Scientist: The target is a thioredoxin family protein from Clostridium, with this sequence: MIKVSVIESIKNLIQDNKLVLLYIYSRQCSVCHALLPKIKFLLKKYPEIKLKVISIDDCTEVAGEFSIFTVPTVMLYINGKEYIRRARFISIEELDKSIERYYKIMFG

The starting binder is a nanobody of 116 residues: EVQLVESGGGLVQPGRSLTLSCAASGFSISINAMGWYRQAPGKQRELVAAISGGSTLYADSVKGRFTISRDNAKNSIYLQMNSLRPEDTALYYCAARLASIPKDYWGQGTQVTVSS

Computed backbone of the complex, before any changes:
């Protein structure tokens, strides 16, 4: 039996959905803990975006595959392609403006 | 032109130490993300350690044993590897992601083999 890797599962999610937001964190990252609730609240404005929260502590291969050098890292995939990437010092306001632009093109 | 050149790999006995170096050219490491990744045969490339700004990130398997550091004057990063184990055997890559150029840059890799 061939086991589907965590990486393959994430890639399938990205390919199978129109809009996927990846949130990459580590458990010891206090900024990540403070930011995640704000990300979840922001995404209430964008019901078509699927959120996937990934701990680098659970799968270090994610950092290699998605080129993660720091946490938090947020990435928006649209139809399987990366369009937004923000890392470390993430402004919710700036992220919202960027997401809104793409979301309106897709659904507005 | 961005280049990353690793050095310092070799064959060492379990429990010993090794220091890897990565010299960067074509960009300043001080404001960009840099890291060490490794790949053992038949396995996917995985994070070992990364440094960005004043922040470091380590894989759980190397915490307490490996230390990433940066020397801005030499435009280089280092990986101090202590208490080496056979499972640390891998090809170790230096990597960078520049904010100004959304592309990953990788060195050629340096082999670390831990065997008695």

Which part of the target are we looking at?

Colleague: The site includes the target's loop from Ser67 through Ile68, Phe69 and Thr70 to Val71. Helices supply Ile7, Ile56, Asp57, Thr60, Glu61, Ala63 and Gly64, strands supply Glu82 and Arg85, and other loops add Gln28 and Arg88. Numbering is sequential along each chain, so it follows no antibody scheme. All structures and binding outcomes here are computed, not measured.

Scientist: How does a variant with L57V and A59L, both in the binder's CDR2 loop, compare with the start?

Colleague: It ranks lower. Neither it nor the start can be placed reliably on the target, so contacts cannot explain the drop, and the two edits' effects cannot be separated.

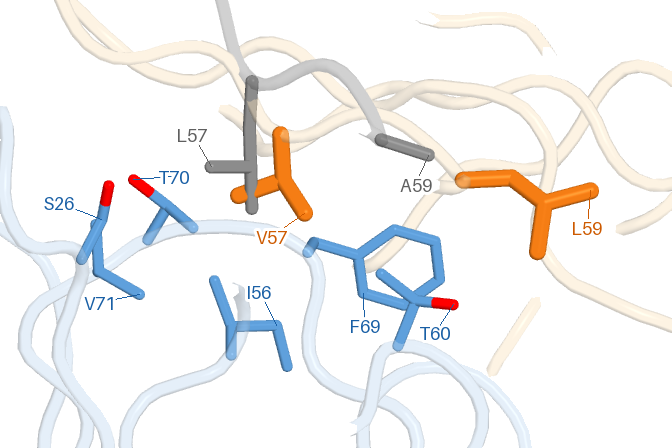
L57V and A59L, with old side chains in gray, new ones in orange, and target residues including Ile56, Thr60, Thr70 and Val71 in blue. Throughout, dashed lines are the polar contacts of just the one model drawn; the text counts only contacts that most of the models share.

Scientist: What about A33I, in CDR1?

Colleague: That is predicted to bind worse than the start. A methyl group becomes a larger, branched hydrophobic side chain, and the binder's placement stays uncertain.

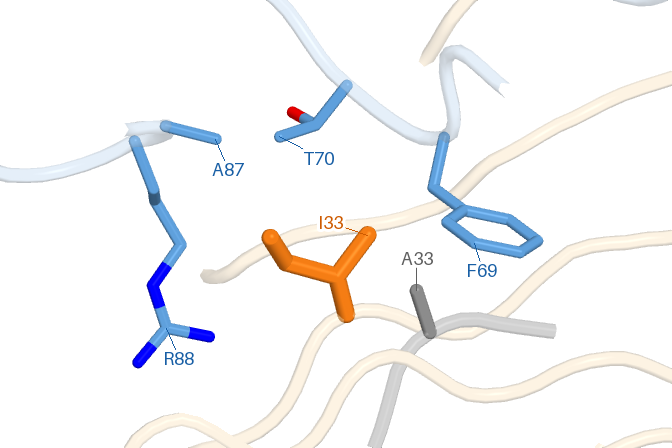
A33I with target residues Phe69, Thr70, Ala87 and Arg88.

Scientist: And R97F together with D104P, in CDR3?

Colleague: The pair is computed to be unfavorable. It trades two charged residues for an aromatic ring and a backbone-restricting proline, but without a dependable complex I cannot say which matters.

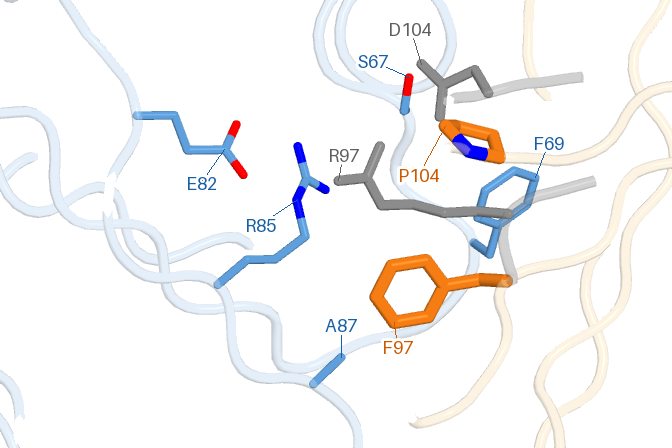
R97F and D104P with target residues including Ser67, Phe69, Glu82 and Arg85.

Scientist: What does D104W do alone?

Colleague: It ranks below the start. A short acidic side chain gives way to the largest aromatic one. Bulk may be unwelcome here, though the geometry is too uncertain to show that.

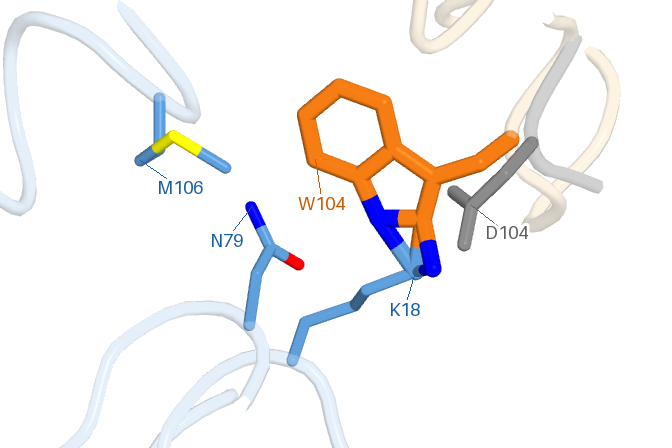
D104W, with the old binder laid onto the new pose, beside target residues Lys18, Asn79 and Met106.

Scientist: And a smaller ring there, with D104H?

Colleague: Predicted binding is worse with histidine too. There is still no trustworthy interface to interpret, and the start remains the best design so far.

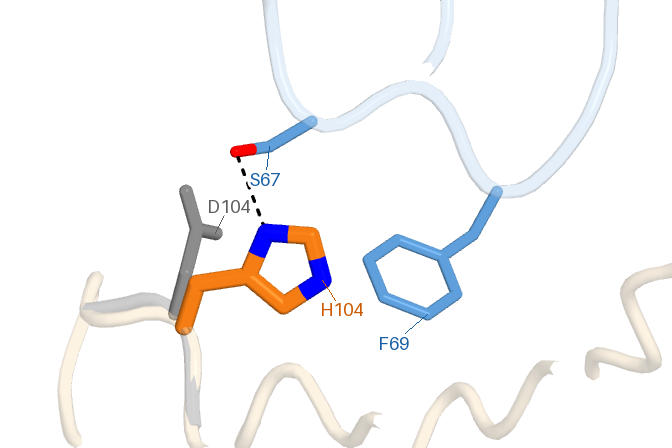
D104H with target residues Ser67 and Phe69.

Scientist: Back in CDR1, how does A33D fare?

Colleague: It ranks far higher and is carried forward. With alanine the binder has no settled position, whereas now it docks with Asp33 against the target's Phe69. A carboxylate is no obvious partner for a phenyl ring, so that contact hardly explains the whole gain. Since isoleucine ranks lower than alanine, I infer that a short polar side chain suits this spot.

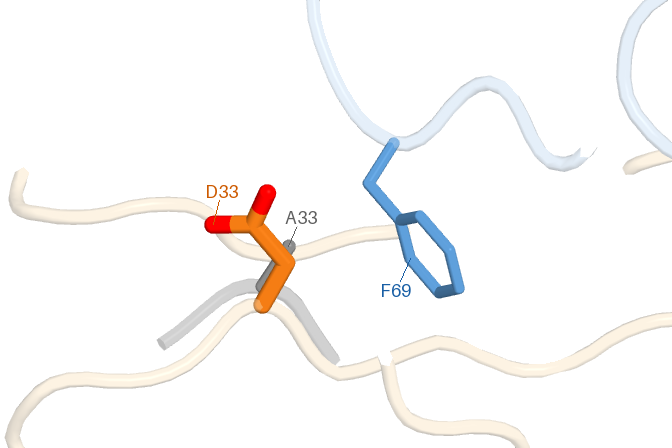
A33D beside the target's Phe69.

Scientist: With Asp33 in place, what does G54D do in CDR2?

Colleague: The ranking is about the same, and the edit is not kept. Glycine and aspartate both only graze the target's Arg88. Opposite charges might be expected to pair up, but no salt bridge appears.

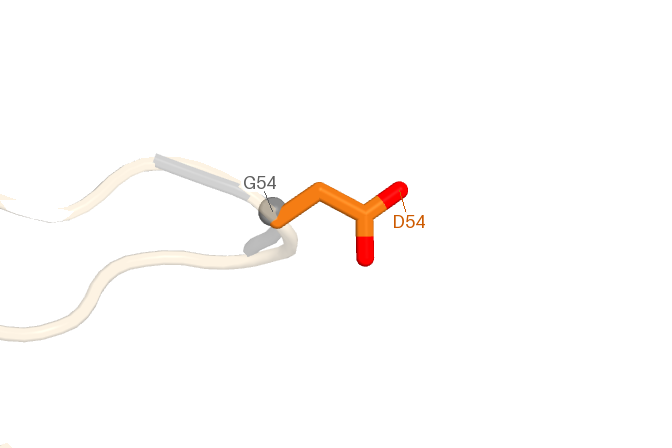
G54D, with no target residue close enough to be drawn.

Scientist: What about D104T, in CDR3?

Colleague: It is predicted to bind better, and joins A33D in the best design so far. The binder's Asp104 hydrogen-bonds to the target's Ser67, and threonine keeps such a bond while also packing against that serine. Its hydroxyl and methyl groups plausibly let it do both jobs in little space. Elsewhere, the binder's Lys63 gains a hydrogen bond to the target's Gln28, which may contribute.

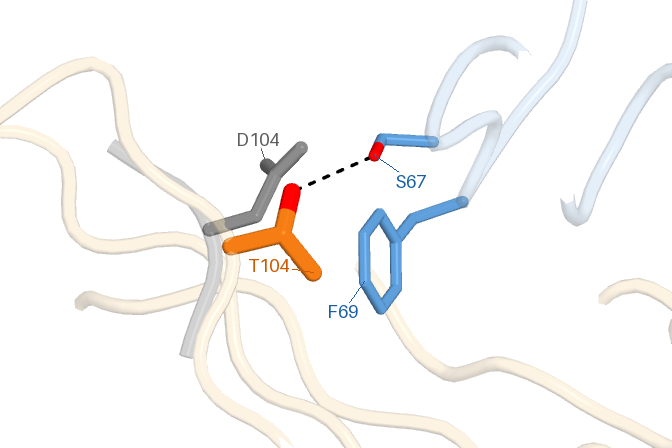
D104T with target residues Ser67 and Phe69.

Scientist: How does I51Q, in CDR2, compare?

Colleague: This variant ranks higher, so Gln51 stays. Both isoleucine and the more polar glutamine make only glancing contact with the target's Phe69. The new packing is elsewhere: binder Gln44 against target Ile7, and binder Ser52 against target Phe69. The effect may therefore be indirect, through how the loop or the whole binder sits.

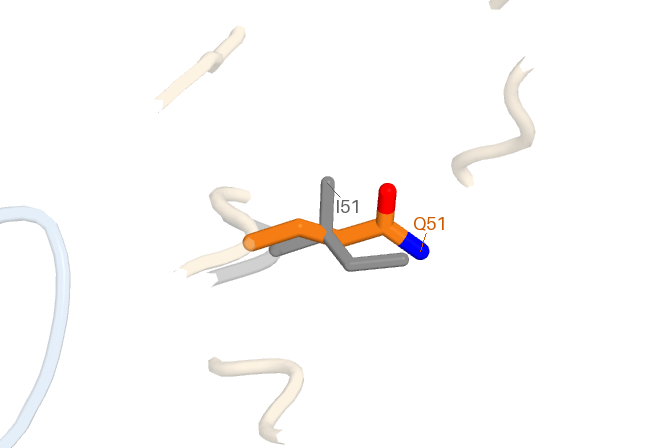
I51Q, with no target residue near enough to show.

Scientist: And A99L, in CDR3?

Colleague: Predicted binding is essentially unchanged, so Ala99 remains. Neither residue makes lasting contact with the target, so leucine's extra hydrophobic surface presumably has nothing to bury itself against.

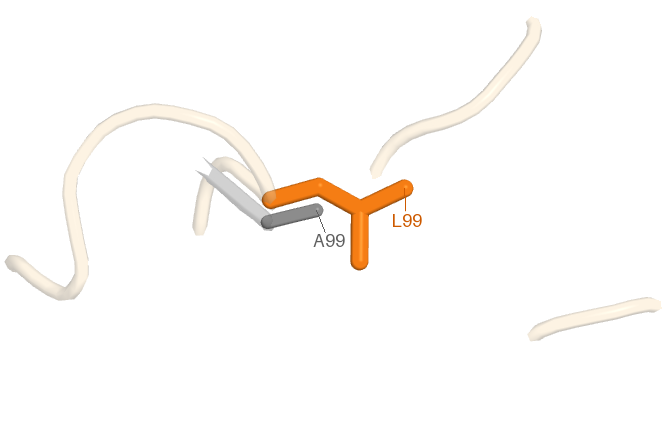
A99L, with no target residue within drawing range.

Scientist: What happens with the charge reversal R97D, in the same loop?

Colleague: It ranks far lower. The binder's Arg97 lies against the target's Phe69 and Arg85 and forms a salt bridge with its Glu82. With aspartate, the binder no longer docks reliably. Arginine's reach and positive tip probably outweigh the cost of being near another positive charge at Arg85, whereas aspartate is much shorter and would repel Glu82.

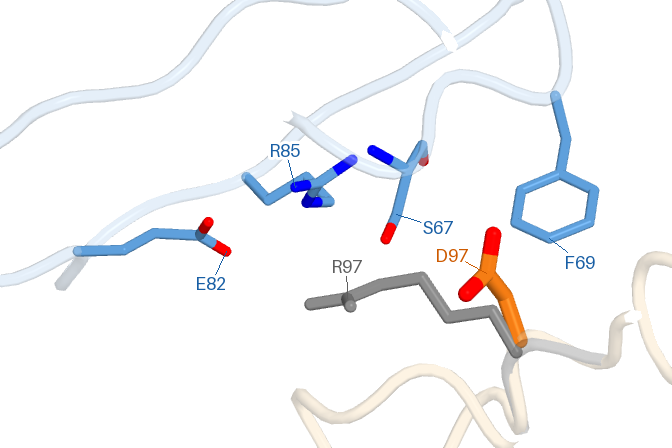
R97D, laid onto the earlier design's pose, with target residues Ser67, Phe69, Glu82 and Arg85.

Scientist: How about T104H?

Colleague: That is computed to be strongly unfavorable. Like threonine, histidine hydrogen-bonds to the target's Ser67 and rests against it, so the contacts do not explain the loss. Histidine and tryptophan also rank below aspartate in the starting design, which suggests that this position prefers a compact side chain.

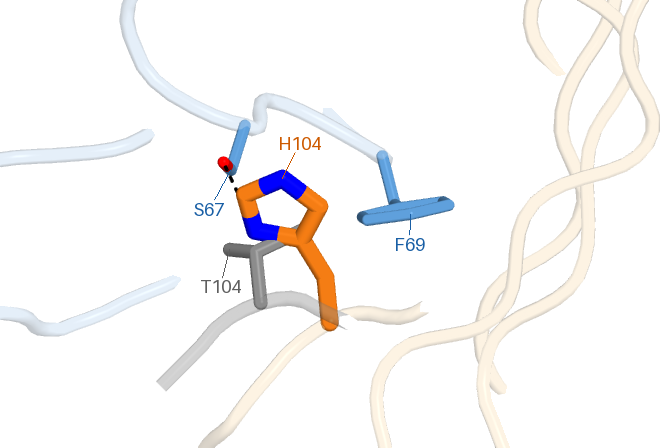
T104H with target residues Ser67 and Phe69.

Scientist: What does G35M do in CDR1?

Colleague: The variant is predicted to bind far worse. The binder's Gly35 just brushes the target's Phe69, and with methionine there is no well-defined complex. Glycine may matter for the room it leaves, which a long side chain would take from the target's ring.

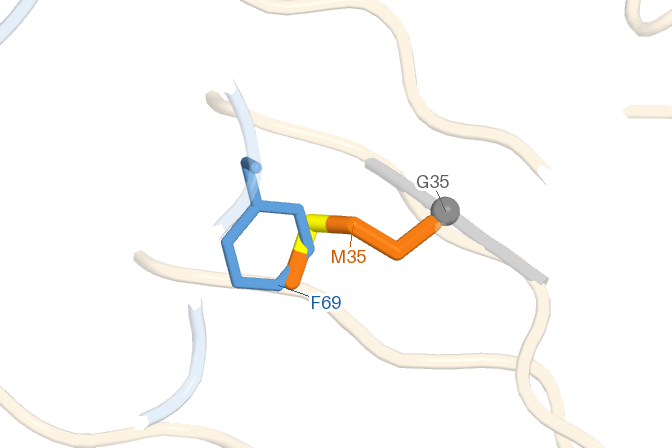
G35M, laid onto the earlier design's pose, with the target's Phe69.

Scientist: And G54D combined with R97F?

Colleague: Together they rank far lower. Beforehand, binder Gly54 grazes target Arg88, and binder Arg97 engages target Phe69, Glu82 and Arg85. Afterwards, the placement is unreliable. G54D alone is about neutral in an earlier design, so suspicion falls on R97F, since phenylalanine cannot form the salt bridge. No variant isolates that edit, however.

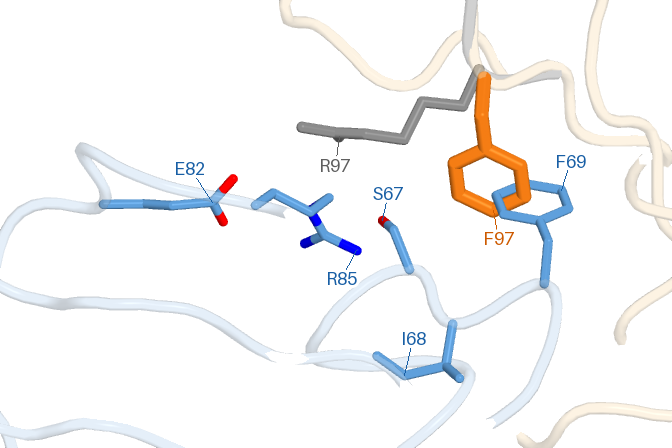
R97F, with the variant laid onto the earlier design's pose, among target residues Ser67, Ile68, Phe69, Glu82 and Arg85.

Scientist: What about Q51F, in CDR2?

Colleague: Predicted binding is much worse. Phenylalanine, like glutamine, scarcely reaches the target's Phe69, so the two rings gain no real packing. Meanwhile, the binder's Ser52 loses its own packing against Phe69. A rigid ring may shift the loop, though that one lost contact need not be the cause.

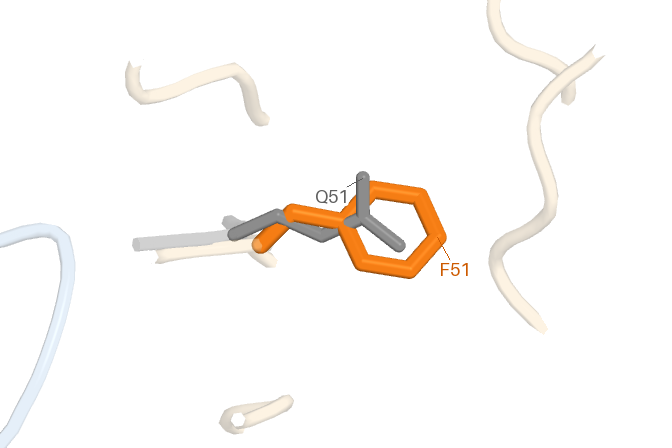
Q51F, with no target residue close enough to appear.

Scientist: How does D33S fare in CDR1?

Colleague: It ranks about level, and Asp33 is retained. Serine sits against the target's Phe69 just as aspartate does, so the negative charge seems dispensable. What the two share is small size and polarity.

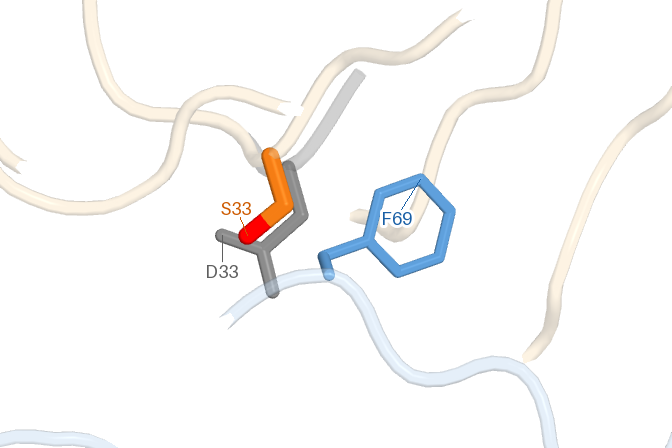
D33S beside the target's Phe69.

Scientist: And D33V together with G53E, in CDR2?

Colleague: That combination is computed to be highly unfavorable. In the best design so far, binder Asp33 meets target Phe69 and binder Gly53 skims target Arg88, but the variant has no dependable docking position. Valine removes polarity at 33, while glutamate adds bulk and charge where glycine allows a flexible backbone. Either or both could be responsible.

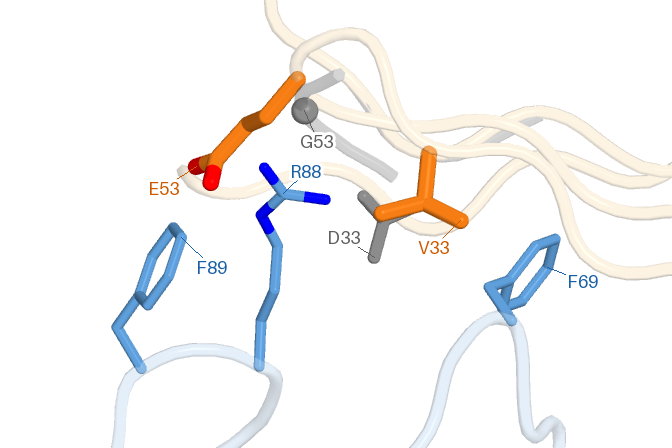
D33V and G53E, laid onto the earlier design's pose, with target residues Phe69, Arg88 and Phe89.

Scientist: What about G54K in CDR2 with P102G in CDR3?

Colleague: The pair ranks higher, and both edits are kept. Lysine at 54 only grazes the target's Arg88, as glycine does, and neither proline nor glycine at 102 holds a persistent target contact. The binder's Ser52 even loses its packing against the target's Phe69, so that contact appears dispensable. The contacts do not explain this gain. A change in loop shape or flexibility is possible, but neither edit can take the credit alone.

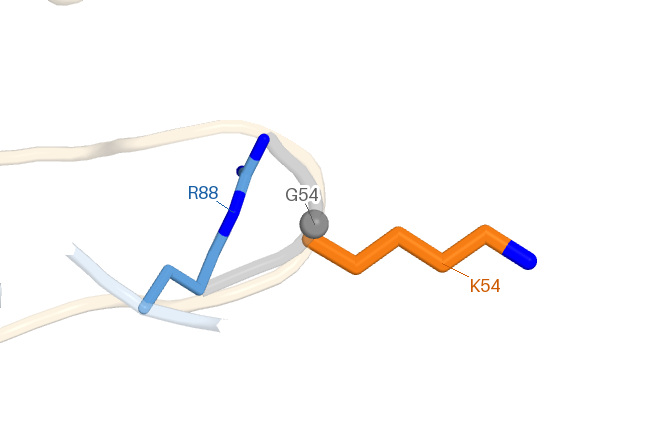
G54K with the target's Arg88.

Scientist: Which design is best overall?

Colleague: That variant, which carries A33D, I51Q, G54K, P102G and D104T. It ranks far higher than the start, and its interface is predicted with confidence. Its sequence is: EVQLVESGGGLVQPGRSLTLSCAASGFSISINDMGWYRQAPGKQRELVAAQSGKSTLYADSVKGRFTISRDNAKNSIYLQMNSLRPEDTALYYCAARLASIGKTYWGQGTQVTVSS

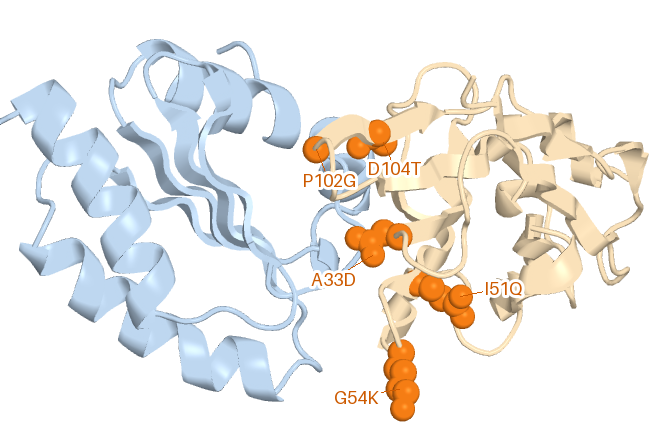
The whole final complex, with the target in pale blue, the binder in pale orange and side chains that differ from the start as orange spheres.

Scientist: So what does this target want from a binder?

Colleague: The predictions favor a binder that surrounds the target's Phe69. Here the binder's Asp33, Tyr37, Ala50, Ala95, Arg97 and Thr104 all pack against it. Arg97 also forms the salt bridge to the target's Glu82, and Thr104 hydrogen-bonds to the target's Ser67. From CDR2, Ser52 hydrogen-bonds to the target's Arg88 and Ser55 to its Thr70, while Leu57 covers its Thr70 and Val71.

The framework contributes too. The binder's Tyr37 hydrogen-bonds to the backbone of the target's Ile68 and, with Gln44, Glu46 and Leu47, lies along the target's helix from Thr60 to Gly64. The binder's Glu46 and Asp60 sit near like charges on the target's Glu61 and Asp57, respectively, but no variant tests those positions.

For the binder's side chains, the predictions favor a small polar residue at 33, glycine at 35, a long positive arginine at 97 and a compact hydrogen-bonding threonine at 104. They also favor glutamine at 51, and Lys54 with Gly102 as a pair, apparently for indirect reasons. They argue against rings at 51 or 104, hydrophobic bulk at 33 or 35, and reversing the charge at 97.